Interviewer: The target is acylphosphatase from Lentisphaerota: MRKDNISFWGDKNMEVAYKVTIRGRVTGVGFRYSALDKAGEFKTIRGYVRNADYGEVEAWVQGDRKEVDMMLEWLKAGPCMARVDHFSFVEEKRDPSMTSFDII

The starting minibinder is: MSEEKKAELRRFLDELLEDVERSVPPSERPSFDLYQQDAHEDLVMEMEHHHGDPDSLSSEELREFAESFVERNRPFIEHMLRKFAERDRRRRQ

Predicted starting complex, target first:
């Protein structure tokens, strides 16, 4: 028995991708490792997180729309030791080479 | 910062993290190794950001910097180690 409907099937399975910029007190607070741990709670989240500069983290967040929205909400708050002063993201084309979520 | 000073700073960090690890239940070494690698980068970035001439610092000053870093992050590190130990117990089921 179908619980989804045919008009929404493609939309529910469509993946999105965002490149995220995070600035603030985000160096030396376990930000990247916390992001890796959080991403592992999801089934579809792929991408990366890296230090772009002191006080700046860049992430690629790709996956199911619902999971991506939850991951972005987490990144906006950050781990308890972090203070996120600026949070922005730009939609990108899905990158099929992203097969895991990694610290780089 | 010179590669020698980076290595010395990282060595102090690793010694201090080993002490923290012994204070909590064991965890999977590969998962903690990823945190250690992540922390190495952050520690060096913080040193270079806060000191105009980190190569002039003595071994004791480098140790003190690493100690401060670990102490600021101790609750997070201890939480993470307990989380890994819990995962290891479940996987042995």
């Amino acid at each position: 028995m179908r619980k989804d409907n045919i008009s929404f099937w493609g939309d529910k399975n469509m993946e999105v991708a965002y490149k995220v910029t995070i600035r603030g007190r985000v160096t030396g607070v376990g930000f990247r490792y916390s992001a890796l741990d959080k991403a592992g709670e999801f089934k579809t989240i792929r991408g990366y997180v890296r230090n772009a500069d002191y006080g700046e983290v860049e992430a690629w967040v790709q996956g199911d729309r619902k999971e991506v929205d939850m991951m972005l909400e987490w990144l906006k708050a950050g781990p308890c030791m972090a203070r996120v002063d600026h949070f922005s993201f730009v939609e990108e084309k899905r990158d099929p080479s992203m097969t895991s979520f990694d610290i780089i | 910062m010179s590669e020698e000073k980076k290595a010395e700073l990282r060595r102090f960090l690793d010694e201090l993290l080993e002490d923290v690890e012994r204070s909590v239940p064991p965890s999977e070494r590969p998962s903690f190794d990823l945190y250690q690698q992540d922390a190495h980068e952050d520690l060096v970035m913080e040193m270079e950001h806060h000191h105009g001439d980190p190569d002039s610092l003595s071994s004791e000053e480098l140790r003190e910097f690493a100690e401060s870093f670990v102490e600021r992050n101790r609750p997070f590190i201890e939480h993470m180690l307990r989380k890994f130990a819990e995962r290891d117990r479940r996987r042995r089921q």

All structures and binding effects discussed here come from computational prediction, not laboratory measurement.

The first step is M45F, in the binder's second helix, where methionine rests against target N51, D53 and Y54. In which direction does it push binding?

Designer: Sharply downward, in the prediction, so M45 stays. Phenylalanine keeps target D53 and Y54 and trades N51 for T27, while binder E41, E46 and F69 each lose a packing contact. The rigid ring probably fits less well than flexible methionine and unsettles its neighbours.

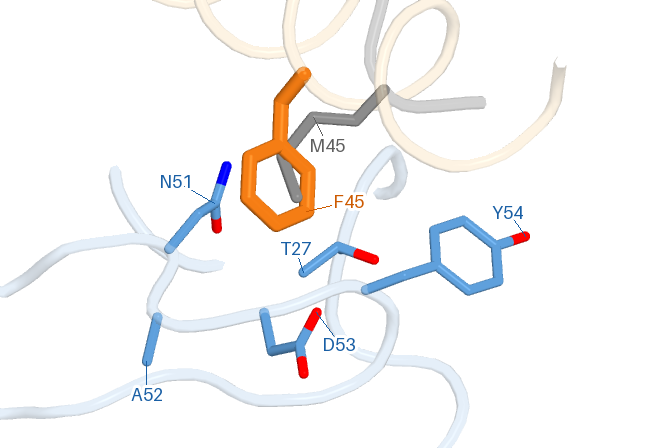
M45F beside target T27, N51, D53 and Y54, with the old side chain gray, the new one orange and target residues blue. These views use one predicted model apiece and draw its polar contacts as dashes; the text counts only contacts that most of the models share.

Interviewer: Next door, binder E46 lies against target Y54. Would you expect E46Q to destabilise the complex?

Designer: No, the complex is likely stabilised, and this becomes the parent, the design that further changes build on. Glutamine keeps target Y54, meets G28 and hydrogen-bonds to the T27 backbone. Its amide can donate a hydrogen bond where glutamate cannot, which may explain the gain. Binder M45, P75 and K83 also pick up target T27, M81 and E41 respectively, though binder D42 loses its bond to target G28.

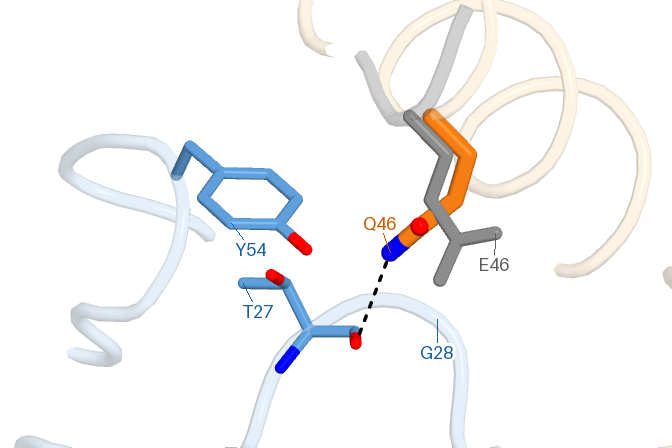
E46Q with target T27, G28 and Y54.

Interviewer: Binder S31, early in the second helix, only grazes target Y33. What's the verdict on S31V?

Designer: Unfavourable, with much weaker predicted binding, so serine stays. Valine settles against target Y33, but binder L34 loses its contact with that ring. A branched, nonpolar side chain may disturb this stretch of helix.

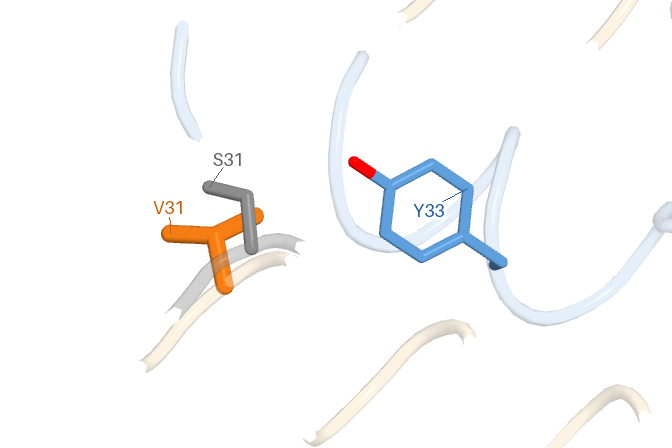
S31V with target Y33.

Interviewer: Binder D38 and E41 both form salt bridges with target R32, and D38 also touches target Y33 and I103. Does D38E/E41Q give better affinity than the parent has?

Designer: No, far poorer predicted affinity, and the pair is dropped. Binder E38 keeps the salt bridge and a backbone hydrogen bond but loses its packing, and Q41 offers R32 only a hydrogen bond. Binder Q46 and P75 also let go of target T27 and M81. Lost charge pairing may matter, but this step cannot separate the changes.

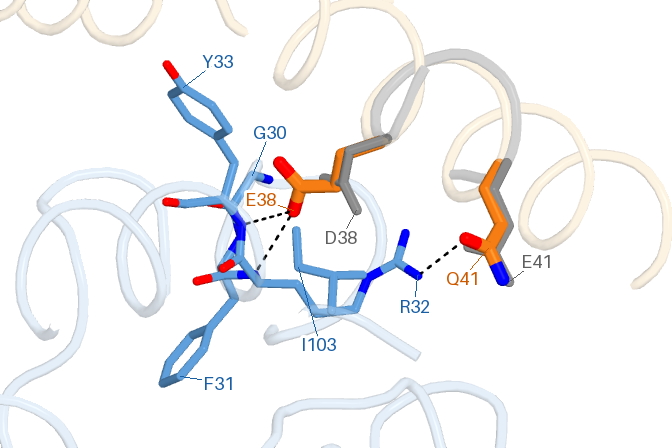
D38E/E41Q with target R32, Y33 and I103.

Interviewer: E41R alone replaces that same binder glutamate, which lies along target R32 and pairs with its charge. Which way does binding go?

Designer: Steeply downward, as modelled, so E41 is retained. No reliable binding arrangement emerges, leaving no contacts to describe. Repulsion between the two arginines is a plausible cause.

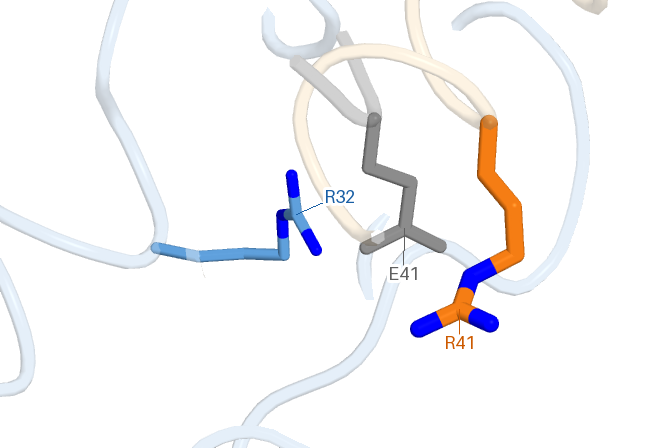
E41R with target R32.

Interviewer: R74, in the binder's third helix, has no consistent contact with the target. Would you expect R74Q to destabilise the complex?

Designer: No, it is predicted to stabilise it, and R74Q joins the parent. Glutamine makes no lasting contact either, so the interface doesn't explain the gain.

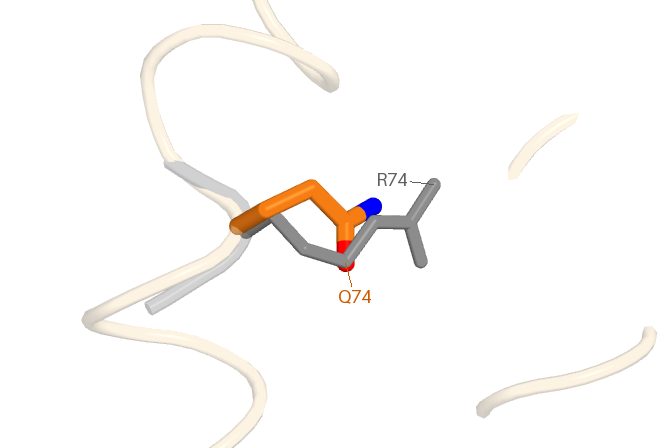
R74Q, with no target residue near enough to draw.

Interviewer: Back to binder S31 and its glancing contact with target Y33. What's the verdict on S31N?

Designer: Neutral. Predicted binding is about unchanged, and the parent stands. Asparagine leans on Y33 as valine did, without the penalty, which suggests that polarity or shape matters more here than reaching the ring.

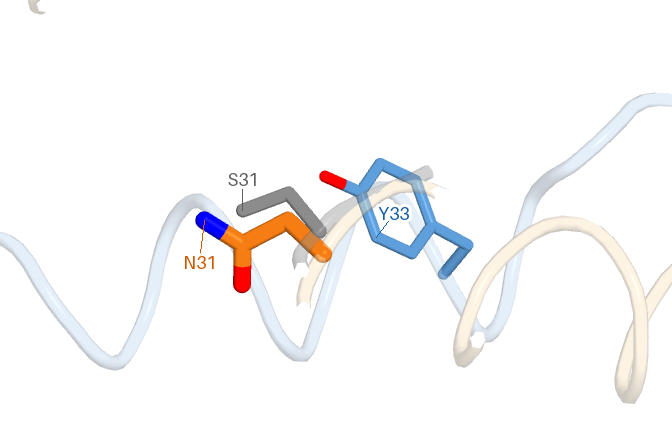
S31N with target Y33.

Interviewer: In the third helix, binder K83 forms salt bridges with target D37 and E41. Does K83Q improve on the parent's affinity?

Designer: No, computed affinity is much poorer, so lysine stays. Glutamine only brushes target D37, and both bridges are gone. This acidic patch on the target's helix seems to need a long, positively charged partner.

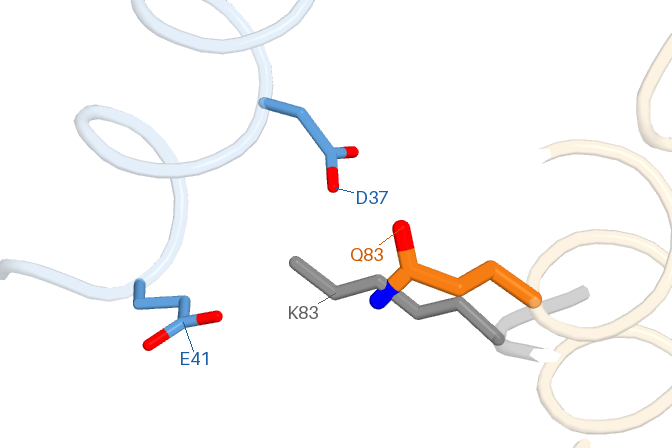
K83Q with target D37 and E41.

Interviewer: Binder F76, in the same helix, nestles among target G30, Y33, P79, C80 and M81. In which direction does F76H push binding?

Designer: Nowhere much in the prediction, and the change isn't kept. The smaller, more polar histidine retains only target G30. Phenylalanine's broad contact apparently contributes less than its extent suggests.

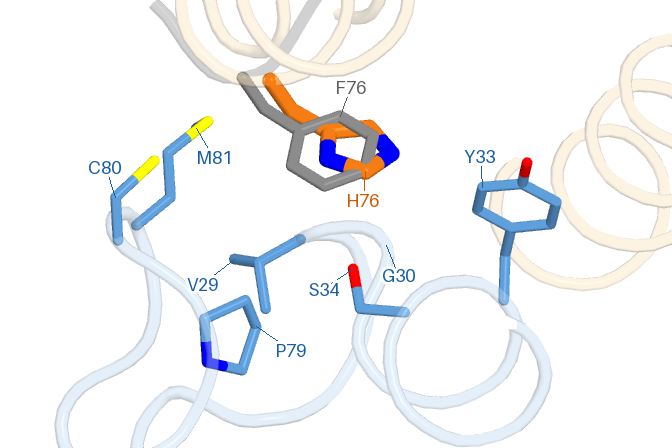
F76H with target G30, Y33, P79, C80 and M81.

Interviewer: Q46E/F76L replaces that phenylalanine and restores the original glutamate at binder position 46. Q46 currently touches target G28 and Y54, hydrogen-bonding to Y54 and the T27 backbone. Would you expect the pair to destabilise the complex?

Designer: No, the complex is likely stabilised, and this is the new parent. Glutamate keeps those contacts except the T27 bond, while leucine just skims target V29, G30, S34 and C80. Binder D42 gains a bond to the target's G30 backbone and loses one to N51, and binder L34 and H50 loosen from target Y33 and Y54. A smaller residue at 76 might let the target's loop seat differently, but neither change can take the credit alone.

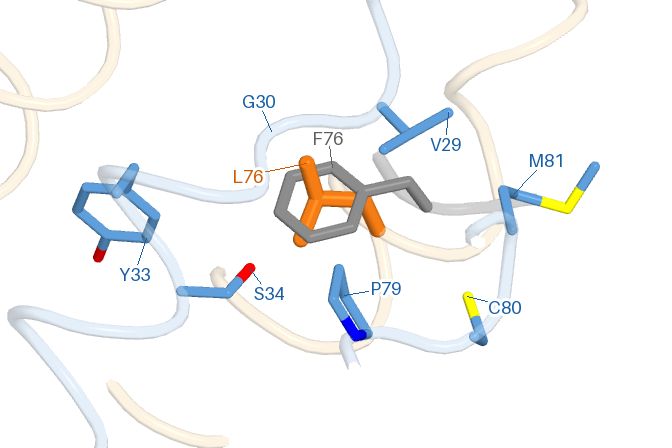
F76L with target V29, G30, Y33, S34, P79, C80 and M81.

Interviewer: Binder D38 still holds target R32 through a salt bridge and a backbone hydrogen bond, and touches Y33 and I103. What's the verdict on D38E alone?

Designer: Neutral, with similar predicted binding, so D38 remains. The longer glutamate keeps the bridge and bonds to the backbone of target F31, R32 and Y33, amid gains and losses nearby. Keeping the charge may be enough. That points to E41Q, or the combination, as the trouble in the earlier pair, although the parent has since changed.

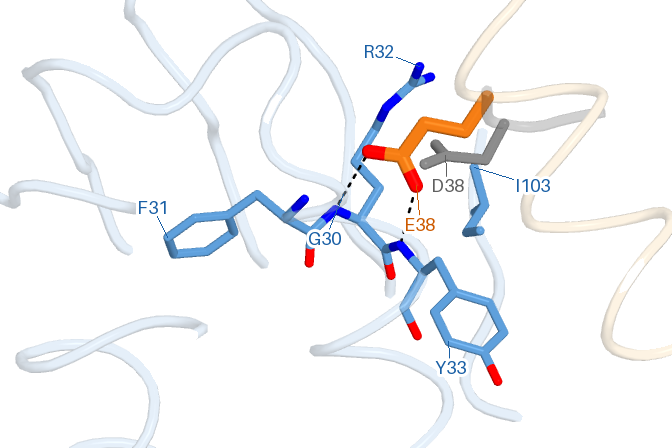
D38E with target G30, F31, R32, Y33 and I103.

Interviewer: Binder H50, late in the second helix, has only marginal contact with target Y54. Does H50T give better affinity than the parent?

Designer: No, expected affinity is about equal, and histidine stays. Threonine has no regular target contact, while binder D42 swaps its bond to target G30 for one to N51. Position 50 looks peripheral.

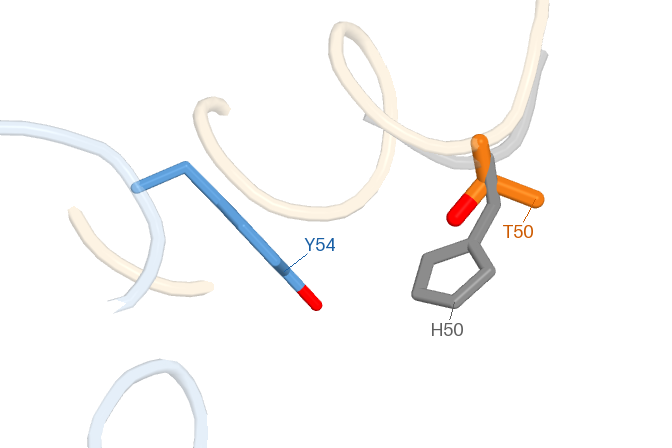
H50T with target Y54.

Interviewer: Binder D33 sits in the second helix without a stable target contact. Which way does D33A move binding?

Designer: It stays put in the prediction, and so does the parent. Alanine doesn't engage the target either, though binder L34 now meets target L36 and binder D42 makes the same swap. The charge here appears dispensable.

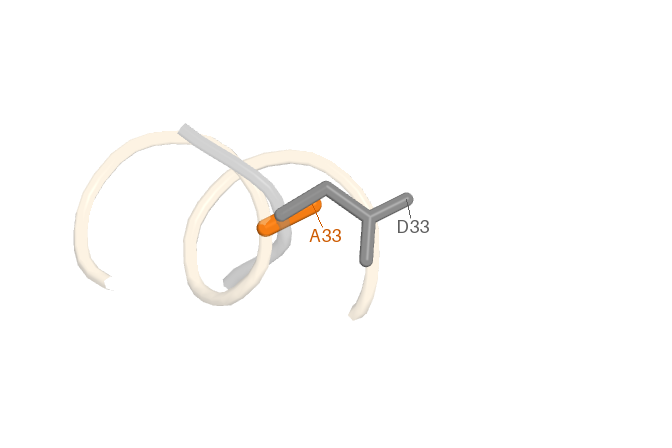
D33A, with no target residue close enough to show.

Interviewer: In that helix, binder R29 has no persistent target contact, and L34 lightly brushes target Y33 and L36. Would you expect R29M/L34I to destabilise the complex?

Designer: No, stability likely stays the same, and neither change is carried forward. Methionine finds no steady partner, isoleucine grazes target Y33 and I103, and binder H50 gains a hydrogen bond to target Y54. Both changed positions probably lie too near the margin for these swaps to count.

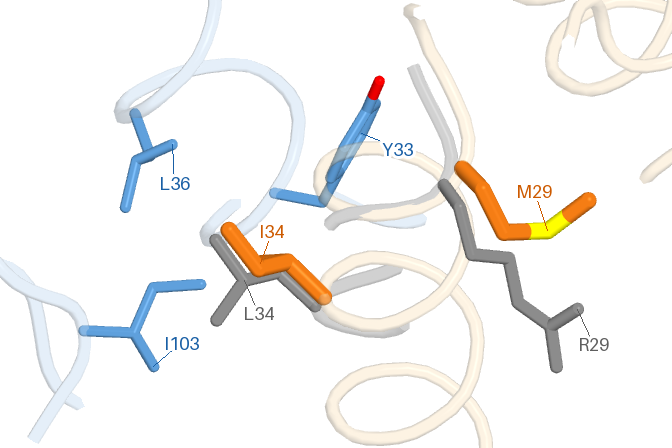
R29M/L34I with target Y33, L36 and I103.

Interviewer: In the current parent, binder S31 still only just reaches target Y33. What's the verdict on S31N in this setting?

Designer: Neutral again. Modelled binding hardly moves, so serine remains. This time asparagine merely skims Y33, which supports the idea that this contact carries little weight.

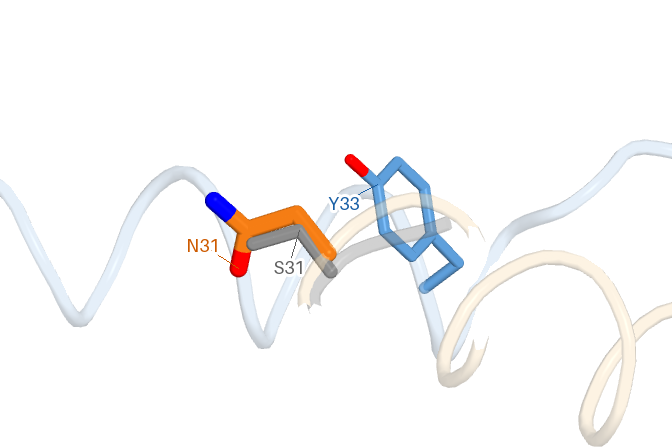
S31N beside target Y33.

Interviewer: S31N/N73Q combines that change with one in the third helix, where binder N73 hydrogen-bonds to the backbone of target G28. Is affinity better than the parent's?

Designer: No, it is predicted to be about equal, and the parent is kept. Binder N31 grazes target Y33, and Q73 preserves the bond to target G28, although binder F69 slips off that glycine. Either length of amide seems able to serve.

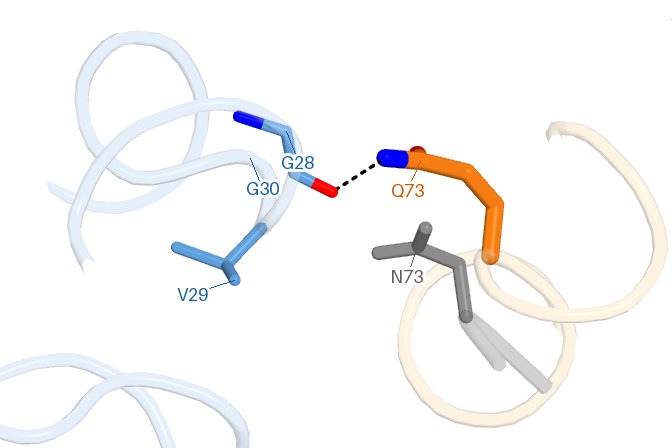
N73Q with target G28, V29 and G30.

Interviewer: Binder Y35, in the second helix, sits against target Y33. In which direction does Y35F push binding?

Designer: Neither way, by the prediction, so tyrosine stays. Phenylalanine makes the same contact, suggesting that the ring does the work and the hydroxyl adds little.

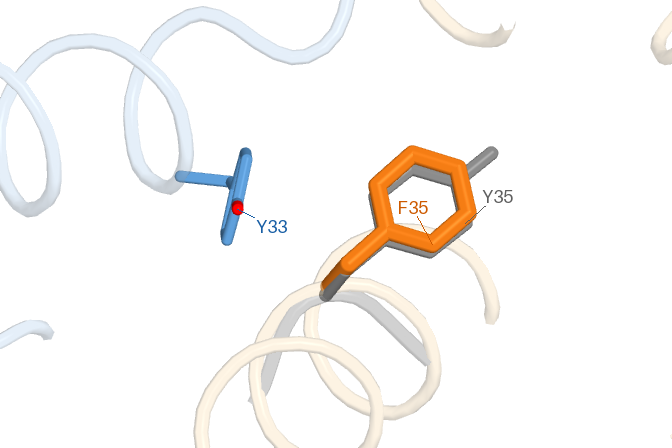
Y35F with target Y33.

Interviewer: Binder D42, also in the second helix, presses against target G28 and hydrogen-bonds to the backbone of G28 and G30. Would you expect D42H to destabilise the complex?

Designer: Yes, it is likely destabilised severely, and D42 stays. The variant cannot be placed on the target with confidence. A small carboxylate suits the exposed backbone NH groups of a glycine-rich loop, and histidine is probably too bulky and lacks the charge to replace it.

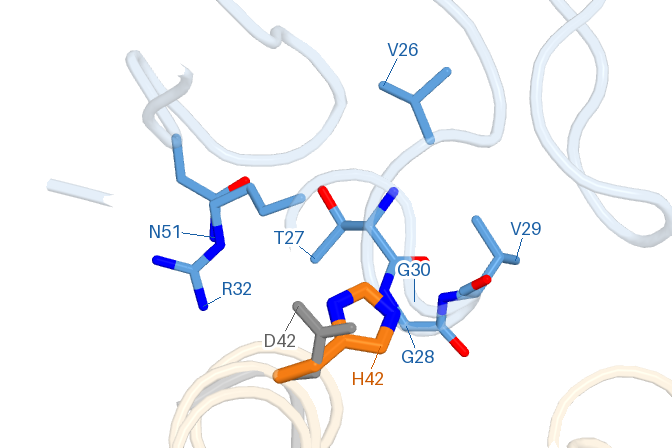
D42H laid onto the parent's pose, with target T27, G28, V29, G30, R32 and N51.

Interviewer: Which design comes out best overall?

Designer: The parent produced by the Q46E/F76L step: MSEEKKAELRRFLDELLEDVERSVPPSERPSFDLYQQDAHEDLVMEMEHHHGDPDSLSSEELREFAESFVERNQPLIEHMLRKFAERDRRRRQ

Because position 46 returns to glutamate, it differs from the start only by R74Q/F76L. Its predicted binding is far better than the starting design's, and its interface is modelled with confidence.

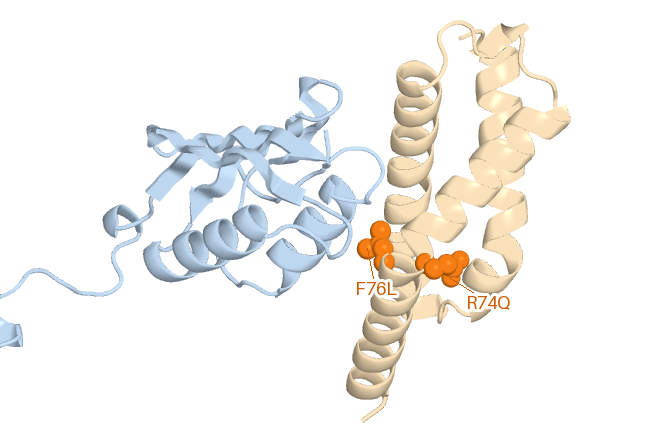
The final complex, with the target pale blue, the binder pale orange and side chains that differ from the start as orange spheres.

Interviewer: So what does this target want from a binder?

Designer: The predictions favour an acidic face on the binder's second helix. D42 grips the backbone of target G28 and G30, while binder D38 and E41 pair with target R32, and position 38 accepts either acid. On the third helix they favour positive charge, with binder K83 bridging target D37 and E41, and binder R87 also reaching D37.

Around those anchors, they favour flexible methionine at binder position 45 against target T27, N51 and Y54, with binder E46 and H49 also flanking that tyrosine. Glutamine at 46 helps in the starting design, so the preference there is unsettled. Tyrosine or phenylalanine at 35 serves against target Y33, and either amide at 73 reaches target G28. Position 76 needs no large ring, and glutamine beats arginine at 74 for reasons the contacts don't reveal.

The changes tried at binder positions 29, 33, 34 and 50 make little predicted difference. What the predictions warn against is valine at 31, arginine at 41, the D38E/E41Q pair, histidine at 42, phenylalanine at 45 and losing the positive charge at 83.